How does a binder grip a surface where oily side chains sit right beside charged groups and exposed backbone? This site on a Bacillaceae acylphosphatase poses that problem, because covering its nonpolar parts can also strip water from their polar neighbours.

Target sequence: METKRLLVFGNTQGVGFRKYTRKVAYLYNIAGWVQNKPDGSVEIVAQGSSEMMELFIEKVKKGPKKAIVSKVNVLSVNCNKNYKAFKILRK

Starting nanobody: DVQLQASGGGSVQAGGSLRLSCVASQNNIDKYVMGWYRQVPGSQRERVALIGRGAADYAGSVEGRFTISRDNAKNSIYLQMNNLKPEDSAVYYCRASRYNDYWGQGTQVTVSS

The two are predicted to dock like this:
């Protein structure tokens, strides 16, 4: 079980990216959240097994059909929380 | 703690079809990422198809030819393999993954040219 933080850059807001991310997370049993950031990027916290995390990240790098993903920064994080679901955060 | 029993392998000519089945010992397989992997002697086991909540994932080499499905009432997953090719010959293993990984025994698929 590992936790990663992803920052996704490109044309990634207003293209169904957050719904796509949740769908992919459910496929691979990834918990955590996704949100749009004010700078136009998308932020993801993902928690899951190493193999499923690798597959999840590959799908995030591809993105939904209407998105253009130019860069994904991946950071490993130490996390005391155990996420139970994958949520879209609204702020 | 999940026991998996795979079946449905056999021999078929290229272009043929087979359907693999995997029965789980537990009633809650909808909480697992279930899947099929395959291995030829001397190679690493490779992912063929996964099925999770609401979606499926396929290796590029089998996409459009293979279909994974899940029947929660029967505690089973299936792999429908169409338009089989000699390179699909392998031992096929089913897998259940959540916190731990559980593997079935294998079922041999042999595709002759």
């Amino acid at each position: 079980m590992e936790t990663k933080r992803l920052l996704v850059f490109g044309n990634t807001q207003g293209v169904g990216f957050r719904k796509y991310t949740r769908k992919v997370a459910y496929l691979y049993n990834i918990a955590g959240w996704v949100q749009n950031k004010p700078d136009g990027s998308v932020e993801i916290v993902a928690q899951g097994s190493s193999e499923m995390m690798e597959l999840f990240i590959e799908k995030v790098k591809k993105g939904p059909k209407k998105a253009i993903v130019s860069k994904v920064n991946v950071l490993s994080v130490n996390c005391n929380k155990n996420y139970k679901a994958f949520k879209i955060l609204r702020k | 703690d999940v026991q998996l029993q795979a079946s449905g392998g056999g021999s078929v000519q290229a272009g043929g079809s087979l359907r693999l089945s995997c029965v789980a010992s537990q009633n809650n397989i909808d909480k697992y990422v279930m899947g099929w992997y395959r291995q030829v002697p001397g190679s690493q086991r490779e992912r063929v198809a996964l099925i999770g909540r609401g979606a499926a994932d396929y290796a590029g080499s089998v996409e459009g030819r293979f279909t994974i499905s899940r029947d929660n009432a029967k505690n089973s997953i299936y792999l429908q393999m169409n338009n089989l090719k000699p390179e699909d010959s392998a031992v096929y293993y089913c897998r259940a993954s959540r916190y731990n990984d559980y593997w079935g025994q294998g079922t041999q698929v042999t595709v002759s040219s």

Every structure and outcome here comes from computation, not from a bench measurement. Numbering runs sequentially along each chain, not by an antibody scheme, and residues belong to the binder unless marked as the target's. Each candidate is compared with the parent, the best design so far.

## Candidate 1

Do L to R at position 50 and R to S at position 53 make a worse binder?

Prediction: Yes, far worse. In the parent's CDR2 loop, L50 rests against target Y28 and M52, while R53 shares a backbone hydrogen bond with target Y26. Burying a charge at 50 may be costly, but the variant has no reliable pose to inspect.

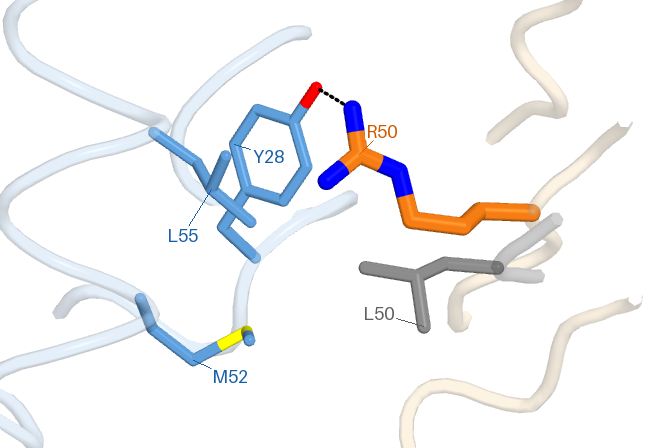
L to R at position 50 near target Y28, M52 and L55, with the old side chain gray, the new orange and the target blue. Each close-up shows one of several predicted models, with close polar atoms joined by dashes; the text counts only contacts that most of the models share.

## Candidate 2

What happens with K to N at position 31 and R to Y at position 95?

Prediction: Binding improves greatly, and this becomes the parent. N31 preserves a backbone hydrogen bond to target N29. In CDR3, Y95 trades a salt bridge with target E51 for packing against target E51 and M52. Its ring may seat the loop better, since S97 and D101 gain hydrogen bonds to target S49, and N100 to the backbone of target M1. Neither substitution is tested alone.

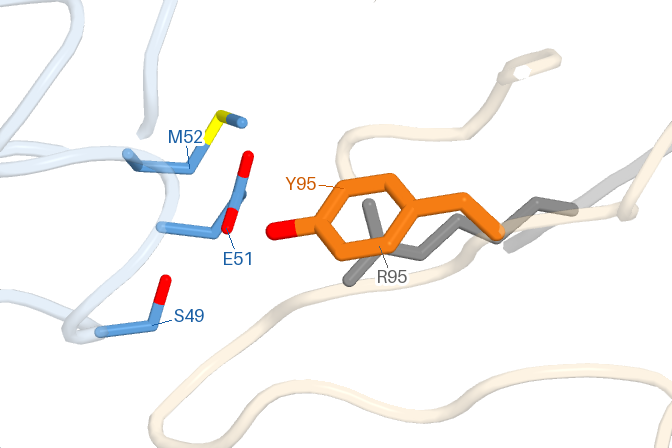
R to Y at position 95 near target S49, E51 and M52.

## Candidate 3

Do Y to F at position 32, V to L at 33 and R to I at 98 enhance affinity?

Prediction: No, it falls sharply. Positions 32 and 98 hardly reach the target, and L33 meets target Y28, N29 and M52 as valine does. The contacts leave this loss unexplained.

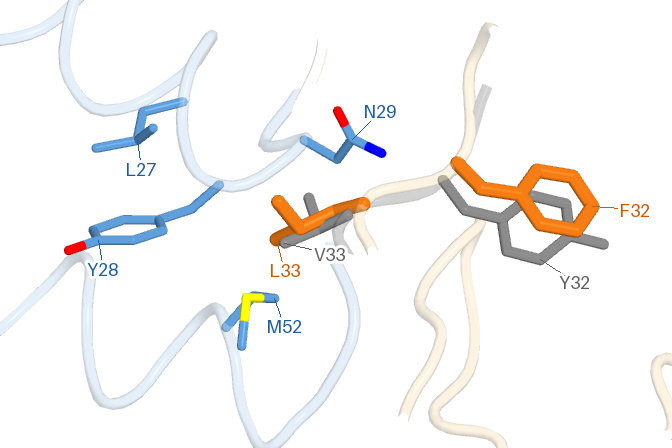
Y to F at position 32 and V to L at 33 near target Y28, N29 and M52.

## Candidate 4

Are Y to F at position 99 and N to L at position 100 likely to hurt?

Prediction: No, binding stays about level. Either ring lies against target M1. L100 loses the hydrogen bond to that residue's backbone, suggesting the bond is dispensable.

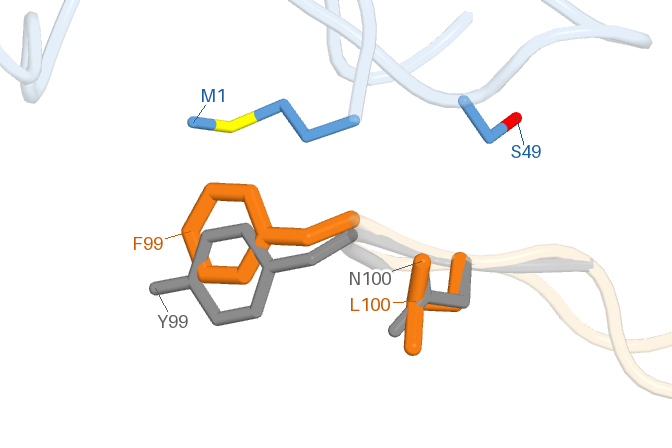
Y to F at position 99 and N to L at 100 near target M1 and S49.

## Candidate 5

Is binding weaker after D to T at position 57 and Y to K at position 95?

Prediction: Yes, it weakens. D57's contact with target L27 and hydrogen bond to target Y28 disappear, as does Y95's packing. Neither replacement finds a lasting partner, and the binder shifts.

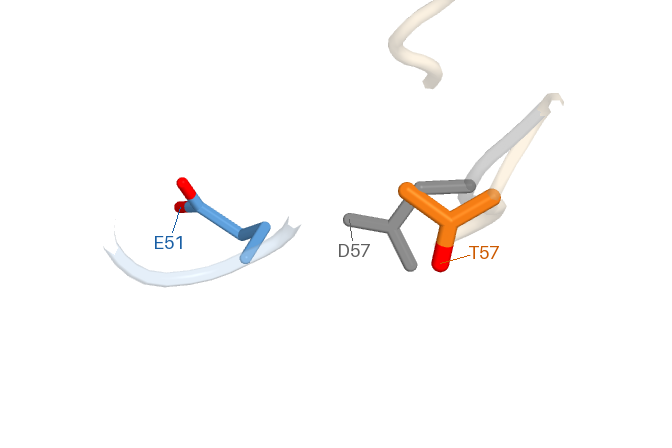
D to T at position 57, with target E51 drawn and the parent overlaid on the new pose.

## Candidate 6

What follows from Y to R at position 95, S to V at 97 and Y to R at 99?

Prediction: Binding deteriorates badly. R95 restores the salt bridge with target E51, but V97 lacks the hydroxyl that bonds to target S49, and R99 only grazes target M1. N100 and D101 also lose hydrogen bonds. One charge pair apparently cannot replace this network.

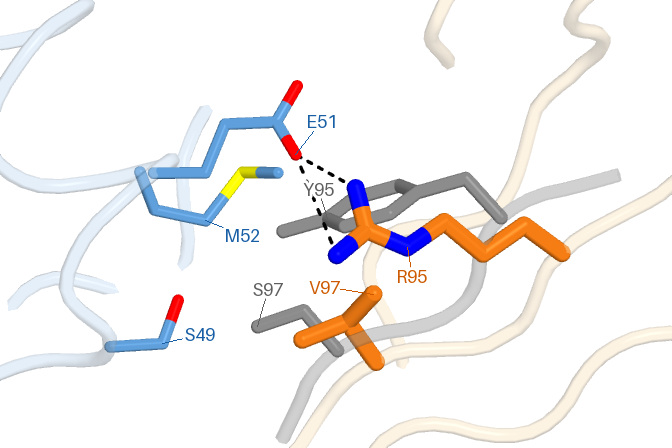
Y to R at position 95 and S to V at 97 near target S49, E51 and M52.

## Candidate 7

Does affinity rise with Y to V at position 32 and D to T at position 57?

Prediction: No, it drops steeply. Position 32 gives up only a glancing contact, while T57 again loses target L27 and Y28. Threonine may be unable to reach the tyrosine as aspartate does.

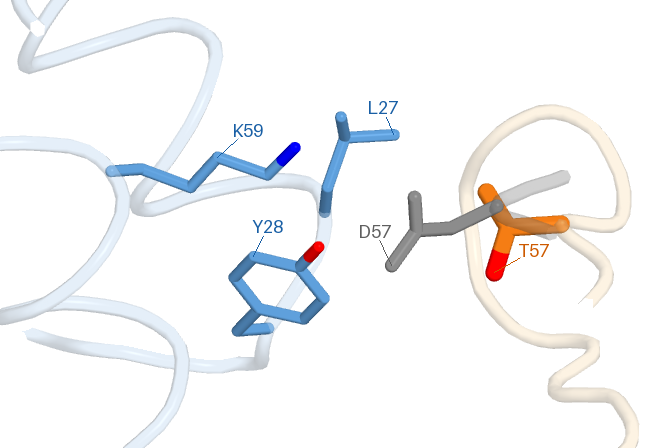
D to T at position 57 near target L27, Y28 and K59.

## Candidate 8

Would G to F at position 52, Y to F at 99 and N to S at 100 harm the interaction?

Prediction: No, they should help, and all three carry forward. F52 covers target L27 and N29, where glycine offers almost nothing. F99 adds a backbone hydrogen bond with target M1, although positions 31, 97 and 100 lose theirs. The extra packing plausibly outweighs those losses, but no substitution is isolated.

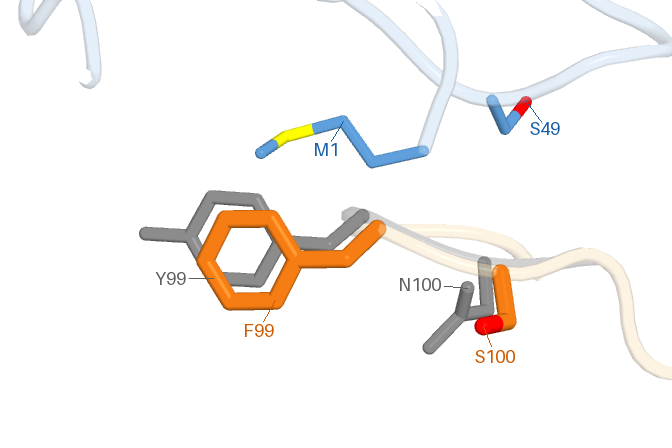
Y to F at position 99 and N to S at 100 near target M1 and S49.

## Candidate 9

Is the binder worse with S to E at position 97 and F to I at position 99?

Prediction: Yes, much worse, with no dependable pose. The ring against target M1 is gone, and E97 may be repelled by target E51.

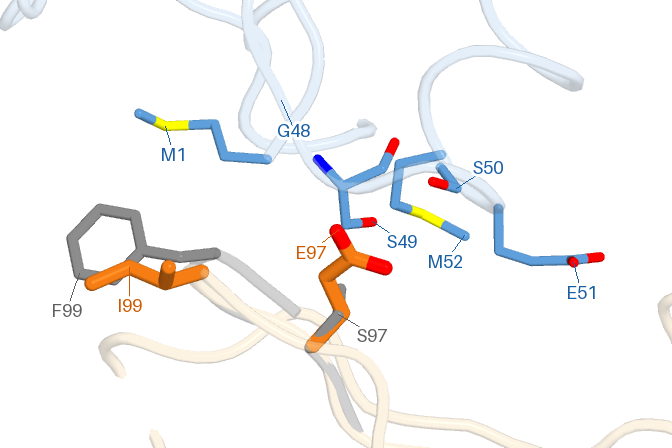
S to E at position 97 and F to I at 99, overlaid on the parent's pose near target M1, S49 and E51.

## Candidate 10

How does binding respond to A to S at position 55 and S to R at position 97?

Prediction: It declines sharply. The binder docks differently, with S55 hydrogen bonding to target K23 and R97 to the backbone of target Y26 and L27. Arginine may not fit serine's place beside target S49 and M52.

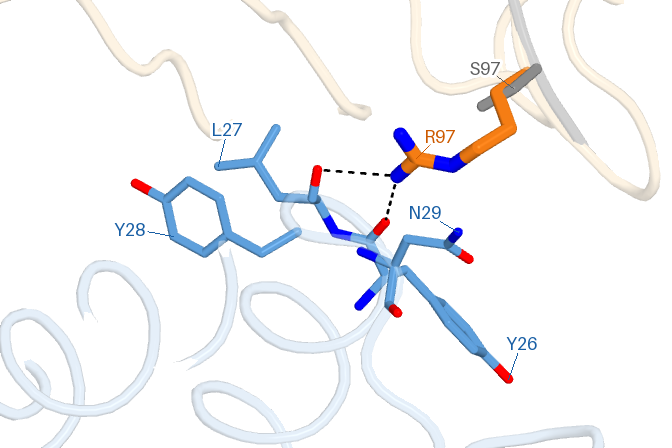
S to R at position 97 near target Y26, L27 and N29, with the parent overlaid on the new pose.

## Candidate 11

Do A to G at position 55 and D to N at position 101 strengthen binding?

Prediction: No, they weaken it greatly. G55 loses a faint contact with target L27. N101 bonds to target S49 and S50 but loses aspartate's hold on the backbone of target S50 and E51. A carboxylate probably suits this helix start, where backbone NH groups lack partners. CDR2 packing also thins.

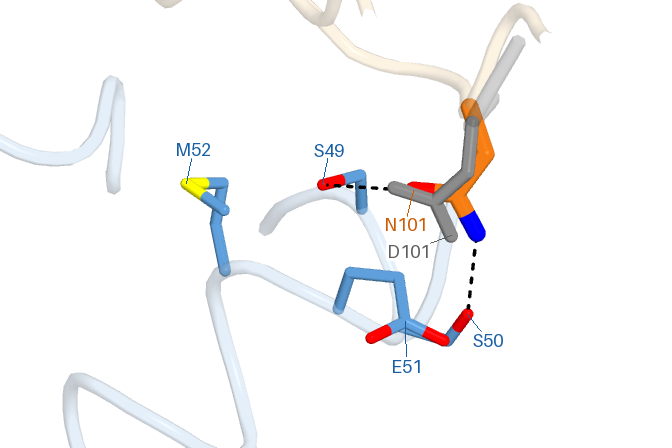
D to N at position 101 near target S49, S50 and E51.

## Candidate 12

Will F to S at position 52, Y to N at 95 and S to H at 100 hurt?

Prediction: Yes, severely. S52 and H100 bond to the backbone of target L27 and M1 respectively, but two rings are lost, as is Y37's bond to target E51. New hydrogen bonds seem poor compensation for that packing.

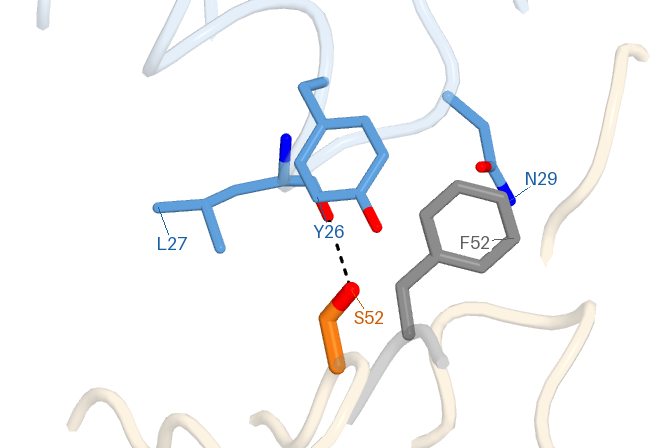
F to S at position 52 near target Y26, L27 and N29.

## Candidate 13

Do L to M at position 50 and D to L at position 57 leave a poorer binder?

Prediction: Yes, far poorer, and its placement is uncertain. Both parent residues contact target Y28, and leucine's side chain cannot supply D57's hydrogen bond.

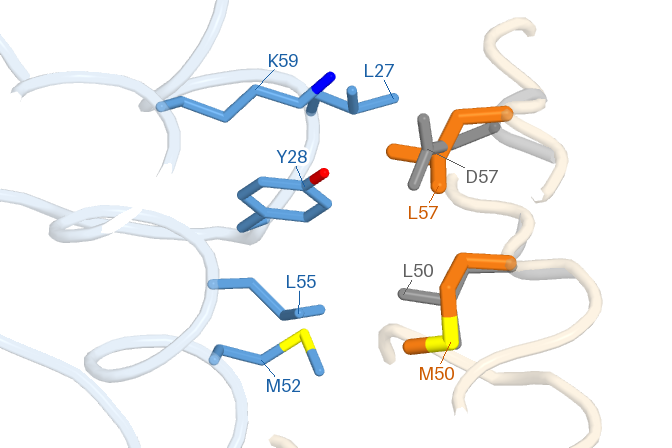
L to M at position 50 and D to L at 57, overlaid on the parent's pose near target L27, Y28 and M52.

## Candidate 14

What comes of L to M at position 50, A to Y at 55 and D to I at 101?

Prediction: Binding suffers heavily, and no trustworthy pose emerges. Isoleucine cannot reproduce D101's polar contacts, though the CDR2 changes could also disturb the fit.

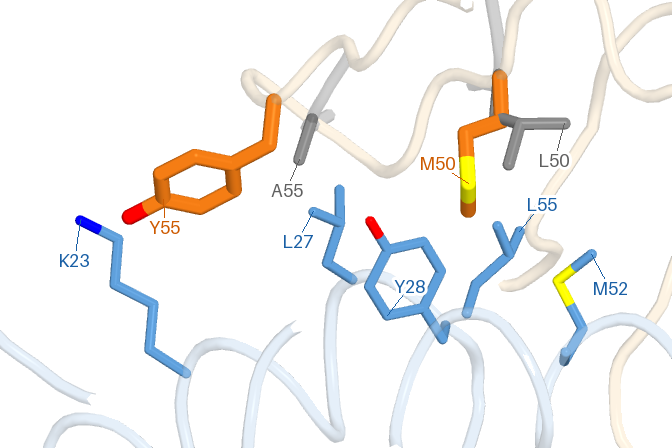
L to M at position 50 and A to Y at 55 near target L27, Y28 and M52.

## Candidate 15

Is affinity enhanced by F to R at position 52, F to S at 99 and D to E at 101?

Prediction: No, it is diminished. R52 still covers target L27 and N29 and adds hydrogen bonds. However, S99 nearly lets go of target M1, and the longer E101 misses the backbone of target S50.

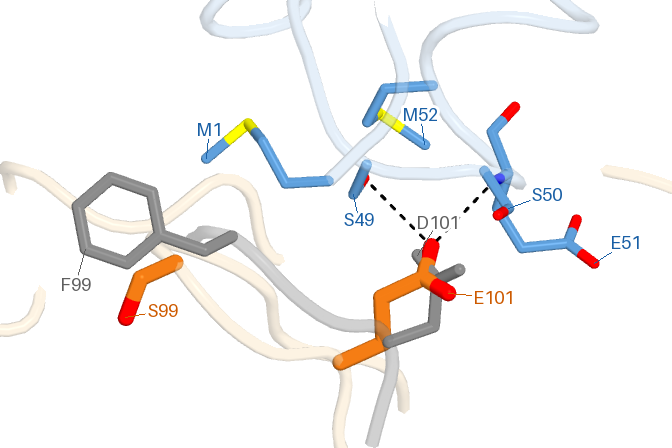
F to S at position 99 and D to E at 101 near target M1, S49, S50 and E51.

## Candidate 16

Might N to L at position 31, F to W at 52 and D to E at 101 damage binding?

Prediction: Yes, greatly, leaving the pose unresolved. E101 still docks in the previous candidate, so bulky W52 or nonpolar L31 may add trouble near target N29.

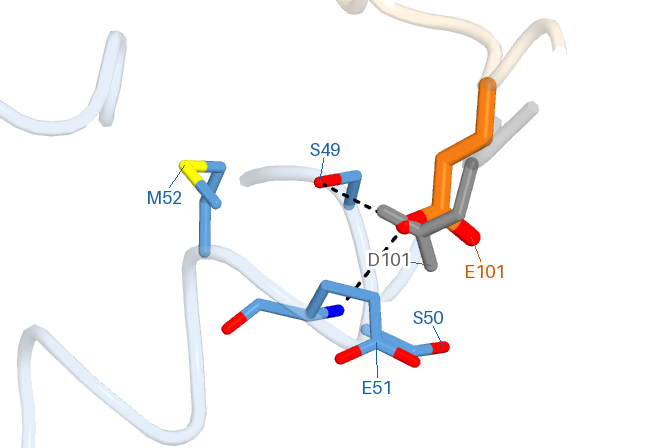
D to E at position 101 near target S49, S50 and E51.

## Candidate 17

Does binding worsen with F to V at position 52 and D to V at position 101?

Prediction: Yes, drastically, with no convincing pose. Valine probably covers less of target L27 at 52, and it offers no side-chain hydrogen bonds at 101.

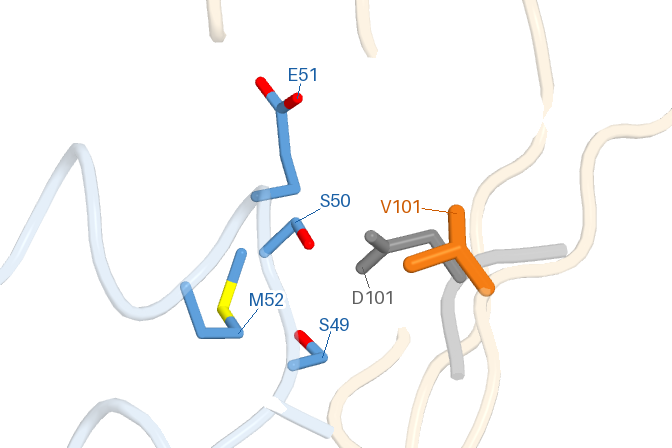
D to V at position 101, overlaid on the parent's pose near target S49, S50 and E51.

## Candidate 18

What is the effect of D to N at position 57 and F to Y at position 99?

Prediction: Binding probably deteriorates. Y99 keeps the contacts with target M1, whereas N57 only brushes target L27 and Y28. That points to the lost carboxylate as the likelier cause.

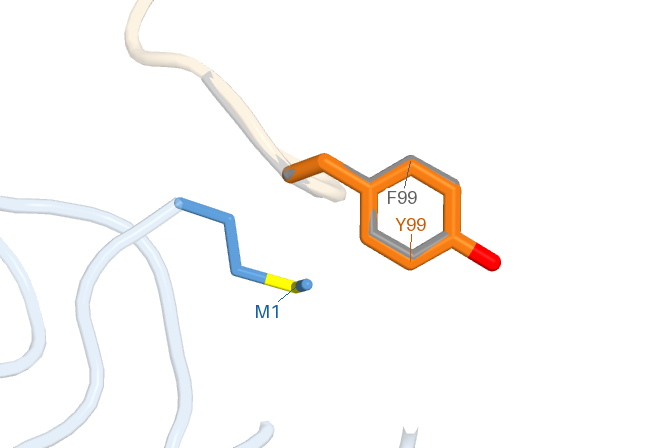
F to Y at position 99 beside target M1.

## What this target wants

Candidate 8 is the best design overall, predicted to bind far better than the start. It carries N31, F52, Y95, F99 and S100.

Final sequence: DVQLQASGGGSVQAGGSLRLSCVASQNNIDNYVMGWYRQVPGSQRERVALIFRGAADYAGSVEGRFTISRDNAKNSIYLQMNNLKPEDSAVYYCYASRFSDYWGQGTQVTVSS

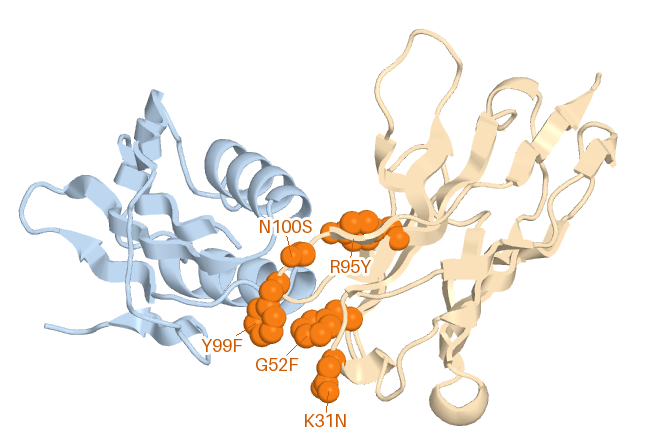
The final complex, with the target pale blue, the binder pale orange and side chains that differ from the start as orange spheres.

The predictions favor three aromatic rings: F52 against target L27 and N29, Y95 against target E51 and M52, and F or Y at 99 against target M1. They also favor two aspartates, D57 for target Y28 and D101 for target S49 and the adjoining helix backbone. Aliphatic V33 and L50 cover target Y28 and M52, while framework Y37 and W103 meet target E51 and R47 meets target L55.

They disfavor shrinking those rings, putting a long charged side chain at 97, or replacing either aspartate, even with a close relative. Because every candidate combines substitutions, each preference remains an inference.